# Antibody swaps against a MerR-type helix-turn-helix protein

This site asks a binder to handle charge and grease side by side: arginines, a lysine and glutamates lie among aliphatic and aromatic side chains, and covering a charged group is costly unless it finds a partner. The target is an HTH MerR-type domain-containing protein from Bacillota, possibly a single domain of it, and the binder is an antibody Fv. Structures and effects on binding are all computed, not measured.

Target sequence: MESSSKDPVFSISVAARLVGTSIRVLRYYEEMGLITPYRTDGNTRLYSDHNIKKLKLVFLLQKEKEVNLSGIKIILGIIADQKMTDGKVKELLLKF

Starting design: VH: QVQLQHSGGGLEQPGGSLRISCAASGFSLSFHEMSWVRQAPGKGLQWVSTIRPGSDSTHYADSVRGRFTVSRDTSKNMVYLQMNSLRVEDTALYYCVKDYGTDAFWGQGTLVTVSS VL: DIQMTQSPATLSVSPGETVTLSCRASQSVLIDLAWYRHKAGQAPMILVSGAAILQSGAPARFSGSGYGTEFTLTITSLQSEDFAVYYCLQTYEYPDTFGQGTKVEVK

H: and L: mark the binder's heavy and light chains, and residues without a prefix belong to the target. Numbering is sequential along each chain and follows no antibody scheme.

In the starting model, the light chain covers the helix bearing I23, R24 and R27, while H:E33 and L:D96 form salt bridges with R24. CDR-H1 meets the loop from E66 to N68, and H:D99 pairs with K63.

## The I23 helix and the E66 loop

Round 1 swaps D to E at position L:32, giving what is predicted to be a far poorer binder than the start. L:D32, in CDR-L1, rests against S22 and I23 and hydrogen-bonds to the backbone of I23 and R24. The variant cannot be placed reliably on the target. Glutamate keeps the charge, so its extra methylene probably spoils the reach to those backbone groups. The aspartate stays.

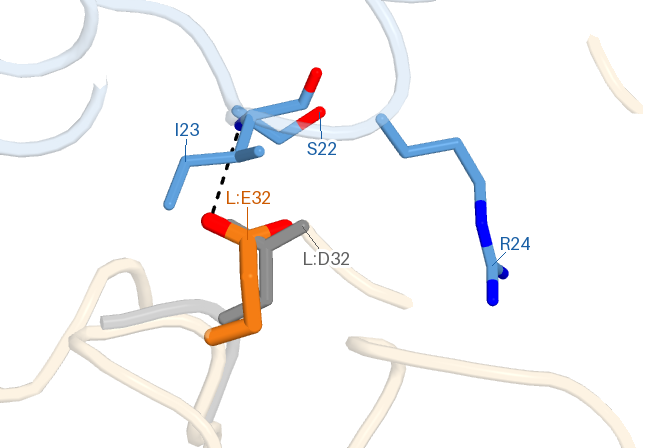
D to E at position L:32 beside S22, I23 and R24, with the old side chain in gray, the new one in orange and target residues in blue. Here and below, any dashes link polar atoms that lie close in one sampled model; the text goes by what most predictions agree on, which may be fewer bonds.

In round 2, under S to Y at position H:28, the interface is predicted to become stronger than the starting one. This CDR-H1 position keeps its backbone hydrogen bond to E66, and the new ring lies against E66 and N68. Nearby, H:F31 leaves E66 and picks up M32, Q62 and L69. The added surface and the repositioned neighbour may both help. This becomes the best design so far.

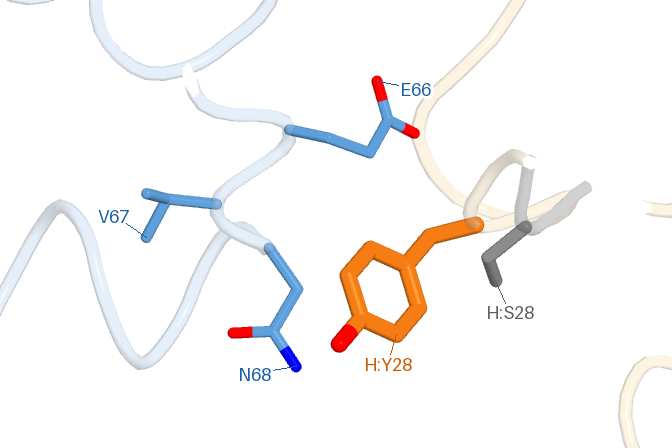
S to Y at position H:28 beside E66, V67 and N68, with the old binder laid onto the new pose.

Round 3 tries I to P at position L:31, a form modelled to perform far worse than the best design so far. L:I31 sits against S13 and I23, whereas the proline variant has no dependable pose. Proline offers less reach and restricts the backbone, which could also disturb the adjacent L:D32. The swap is dropped.

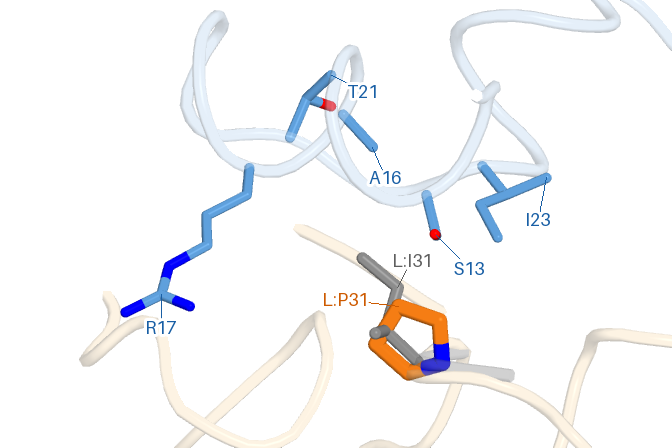
I to P at position L:31 near S13, R17 and I23.

Round 4 swaps R to K at position H:52, and the expected affinity is far lower than that of the best design so far. Although close to the like-charged R24, this CDR-H2 arginine lies on target Y28 and forms a salt bridge with E31. The lysine variant's placement is uncertain. Positive charge alone seems insufficient, perhaps because the flat guanidinium group serves both the ring and the acid. Arginine is kept.

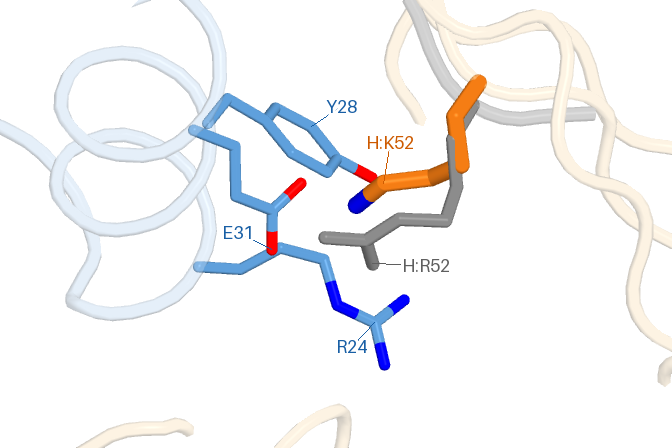
R to K at position H:52, overlaid on the earlier pose with target R24, Y28 and E31.

Round 5 combines D to E at position H:103 with Y to S at position L:92, and computationally the variant binds much less favorably than the best design so far. H:D103, in CDR-H3, touches K63 and pairs with its charge, while L:Y92, in CDR-L3, only grazes R24 and R27. No trustworthy complex emerges. The longer acid or the missing ring could be responsible, and neither swap is kept.

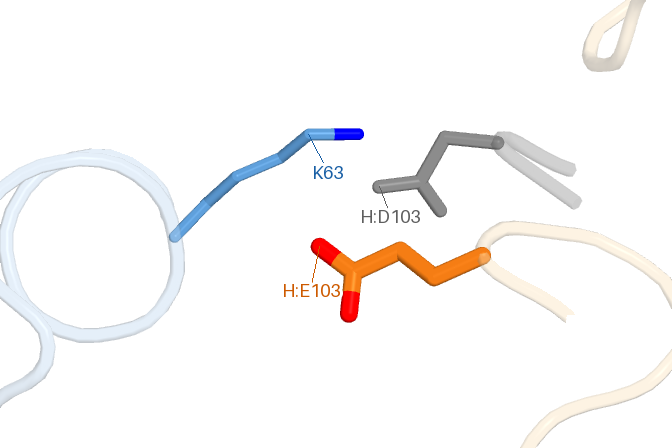
D to E at position H:103 beside K63.

## CDR-H1 and the surrounding loops

Round 6 brings Y to I at position H:28 and I to L at position L:53: predicted binding deteriorates versus the best design so far. H:I28 still touches E66 but loses N68 and the backbone hydrogen bond. In CDR-L2, L:L53 keeps G20 and gives up T21. H:F31 also comes away from M32, L69 and I72. New contacts from H:R52 to R24 and L:Y92 to R27 apparently do not compensate, and the pair is dropped.

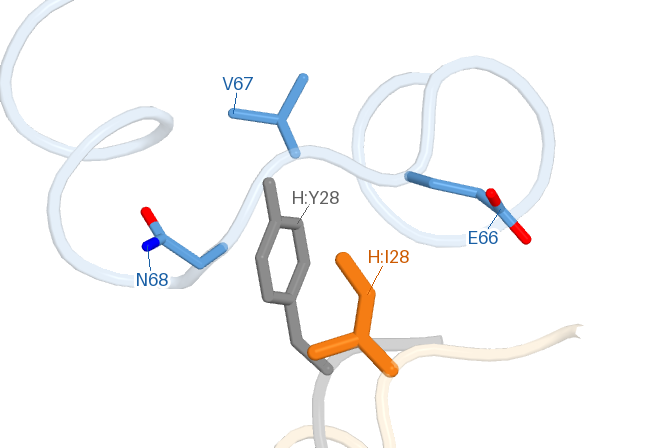
Y to I at position H:28 beside E66, V67 and N68.

Round 7 puts Y to E at position H:28 and F to V at position H:31, making an expected far poorer binder than the best design so far. H:Y28 covers E66 and N68, and H:F31 reaches M32, Q62, N68, L69 and I72, with a backbone hydrogen bond to Q62. The variant has no reliable pose. Repulsion between the new glutamate and E66 is plausible, as is a poor fit for valine, but the two cannot be separated. Both are discarded.

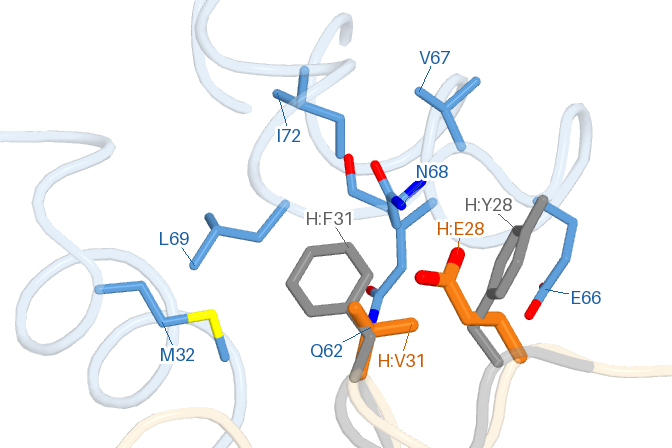
Y to E at position H:28 and F to V at position H:31, overlaid on the earlier pose near M32, Q62, E66 and N68.

In round 8, under Y to W at position H:28 and P to L at position H:53, the modelled interface becomes weaker than in the best design so far. Tryptophan retains the backbone bond to E66 but no longer lies against E66 or N68. In CDR-H2, H:L53 stays on target Y28 and adds a backbone hydrogen bond to it, but loses M32. H:F31 trades M32, Q62 and L69 for E66, while L:Y92 gains R27. Reduced hydrophobic coverage may explain the decline, and neither swap carries forward.

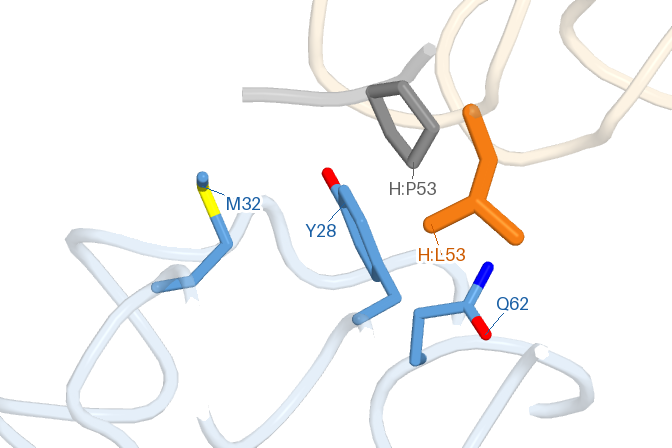
P to L at position H:53 beside target Y28, M32 and Q62.

Round 9 pairs Y to N at position H:28 with Y to V at position L:94, a form predicted to perform far worse than the best design so far. The heavy-chain ring rests on E66 and N68, and the CDR-L3 ring on R24. With smaller residues in their place, the binder's position is unresolved. Either lost ring may matter, and both tyrosines stay.

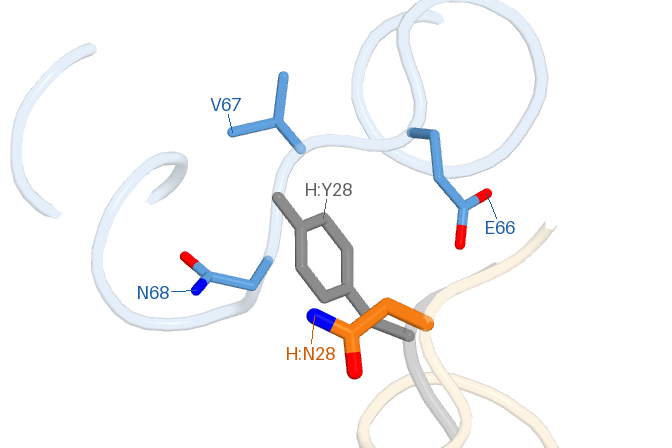
Y to N at position H:28, overlaid on the earlier pose with E66, V67 and N68.

Round 10 swaps F to N at position H:31 and Y to F at position L:94, and the computed affinity is higher than that of the best design so far. H:N31 gives up M32, N68, L69 and I72, keeps its contact and backbone bond with Q62, and adds a hydrogen bond to the V67 backbone. L:F94 still lies on R24, and L:Y92 now touches and hydrogen-bonds to R27. A small amide may suit the exposed loop backbone, though neither swap can be credited alone. Both carry forward.

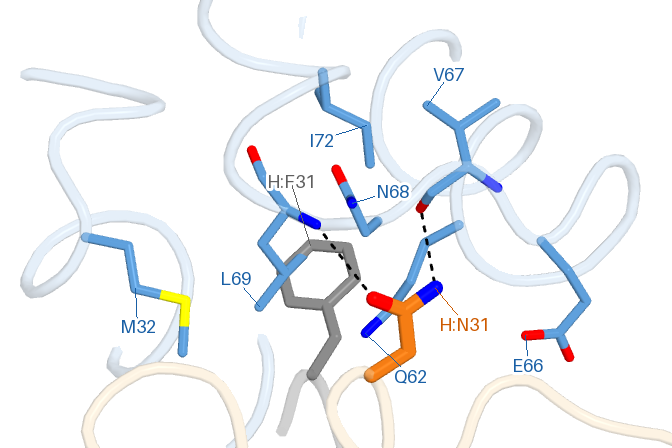
F to N at position H:31 near M32, Q62, V67 and L69.

## The R17 edge and the loops facing E66 and R24

Round 11 combines I to L at position L:31 with G to L at position L:50, and computationally the variant binds much less favorably than the best design so far. L:I31 contacts S13 and I23, and L:G50, in CDR-L2, makes a backbone hydrogen bond to R17. The variant finds no convincing placement. A side chain may not fit where glycine sits, or isoleucine's branching may be needed. The pair is dropped.

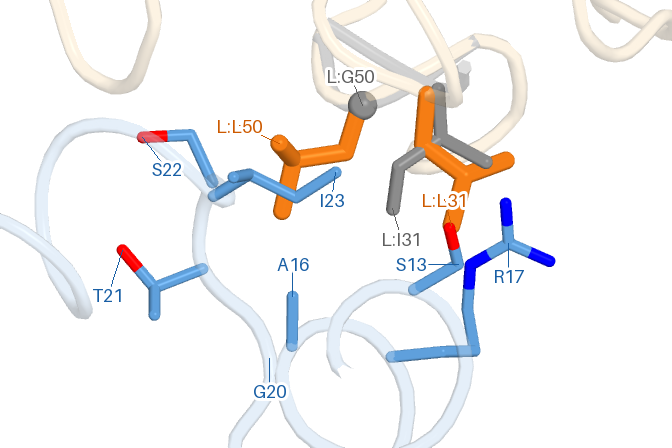
I to L at position L:31 and G to L at position L:50, overlaid on the earlier pose near S13, R17 and I23.

Round 12 brings G to D at position L:50 and I to W at position L:53: predicted binding deteriorates sharply versus the best design so far. The original residues bond to R17 and rest on G20, respectively, and the new contacts cannot be assigned with confidence. An acid near R17 looks complementary, but both swaps add bulk where space may be tight. Neither is kept.

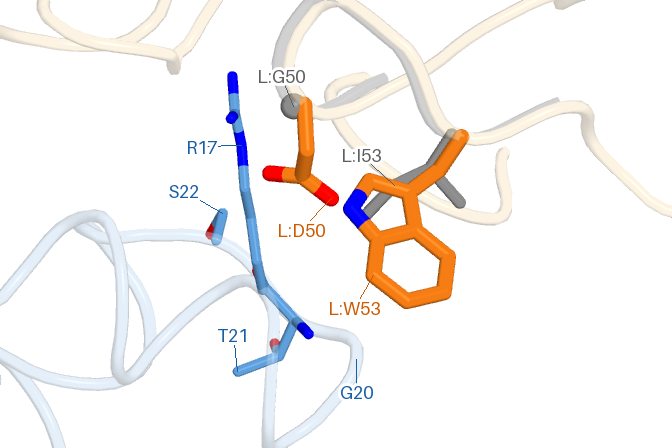
G to D at position L:50 and I to W at position L:53 beside R17, G20, T21 and S22.

Round 13 makes Y to G at position H:28 and Y to R at position H:100, giving a predicted far poorer binder than the best design so far. Glycine removes the ring lying on E66 and N68. H:Y100, in CDR-H3, only brushes R24, but an arginine there could repel it. With no dependable pose, the cause remains open, and both swaps are discarded.

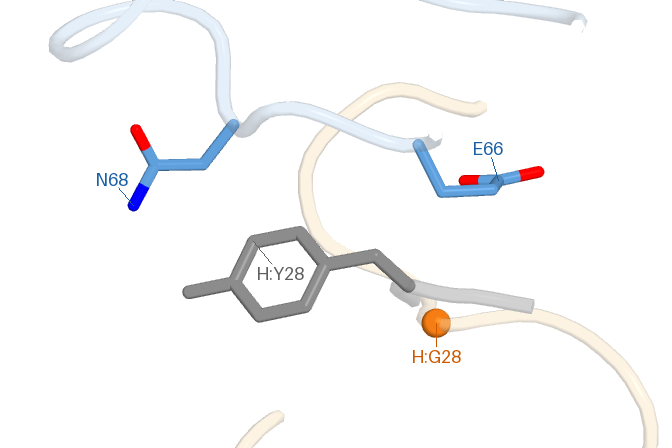
Y to G at position H:28, overlaid on the earlier pose with E66 and N68.

## CDR-H2 and the surface around M32

In round 14, under P to F at position H:53 and G to F at position H:54, the interface is predicted to become stronger than in the best design so far. Where proline touches only target Y28, H:F53 also reaches V25, Y29, M32 and Q62. Where glycine hardly meets M32, H:F54 covers M32, Q62, N68, L69 and I72, the surface once occupied by H:F31.

Elsewhere, H:N31 shifts its packing from Q62 to E66 and adds a hydrogen bond to the Q62 backbone, and H:H32 meets K63. H:Y28 loses N68, and L:I53 loses G20. Burying the largely hydrophobic patch probably outweighs these losses, and both swaps carry forward.

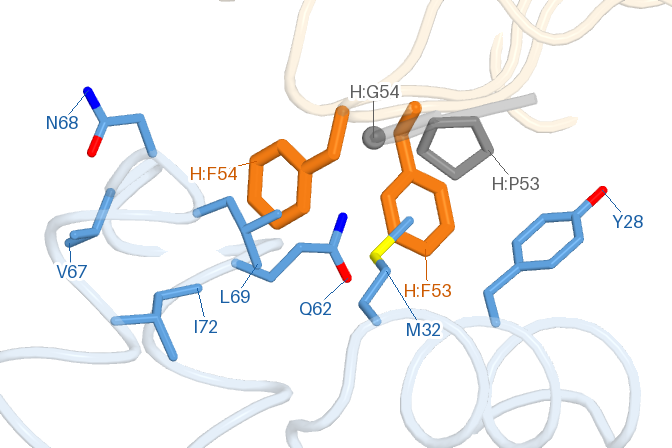
P to F at position H:53 and G to F at position H:54 beside target Y28, M32, Q62, L69 and I72.

Round 15 tries F to I at position H:54, a form modelled to perform worse than the best design so far. Isoleucine holds M32 and L69 but misses Q62, N68 and I72. CDR-H1 contacts rearrange, and L:Y92 loses I23. This lone swap suggests that the ring's breadth contributes beyond simple hydrophobicity, and phenylalanine stays.

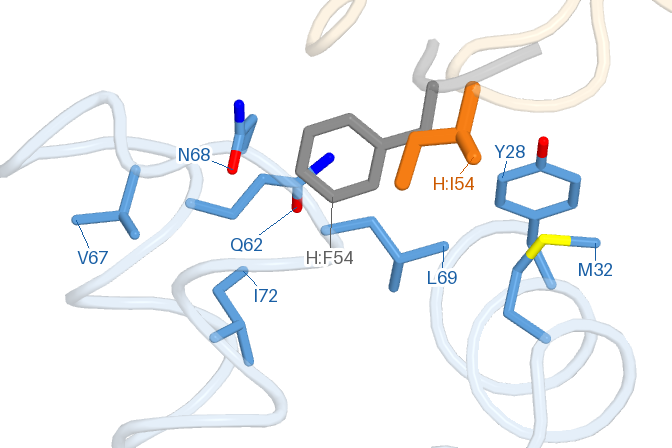
F to I at position H:54 beside M32, Q62, N68, L69 and I72.

## The whole interface

The overall best is the round 14 design, predicted to bind far better than the start, with a confidently modelled interface. It carries H:Y28, H:N31, H:F53, H:F54 and L:F94.

Final design: VH: QVQLQHSGGGLEQPGGSLRISCAASGFYLSNHEMSWVRQAPGKGLQWVSTIRFFSDSTHYADSVRGRFTVSRDTSKNMVYLQMNSLRVEDTALYYCVKDYGTDAFWGQGTLVTVSS VL: DIQMTQSPATLSVSPGETVTLSCRASQSVLIDLAWYRHKAGQAPMILVSGAAILQSGAPARFSGSGYGTEFTLTITSLQSEDFAVYYCLQTYEFPDTFGQGTKVEVK

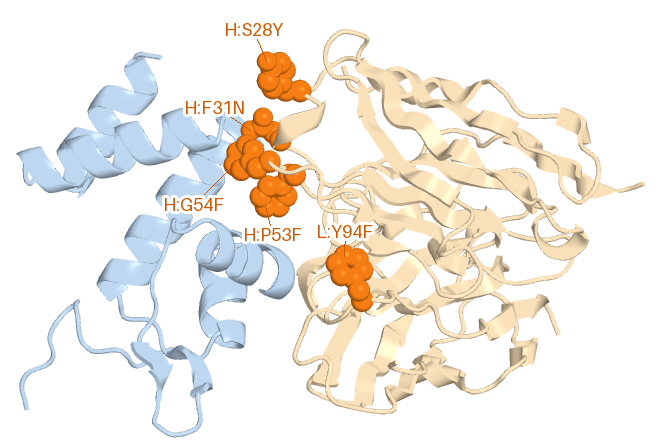
The final complex, with the target in pale blue, the binder in pale orange and side chains that differ from the start as orange spheres.

The predictions favor aromatic rings at H:53 and H:54 over the patch formed by target Y28, M32, L69 and I72, and tyrosine at H:28 against E66. Asparagine at H:31, bonding to the Q62 and V67 backbone, is favored together with phenylalanine at L:94 on R24.

They also favor closely fitted polar partners: aspartate at L:32 for the I23 and R24 backbone, and arginine at H:52 for target Y28 and E31. The final model retains H:E33 and L:D96 at R24, H:D99 and H:D103 at K63, and L:Y92 at R27, although none is tested alone.

The predictions argue against treating like-charged residues as interchangeable at L:32 or H:52, placing proline at L:31, or trading the H:54 ring for isoleucine. Less certainly, because the evidence comes from paired swaps, they argue against replacing H:Y28 or adding a side chain at L:G50.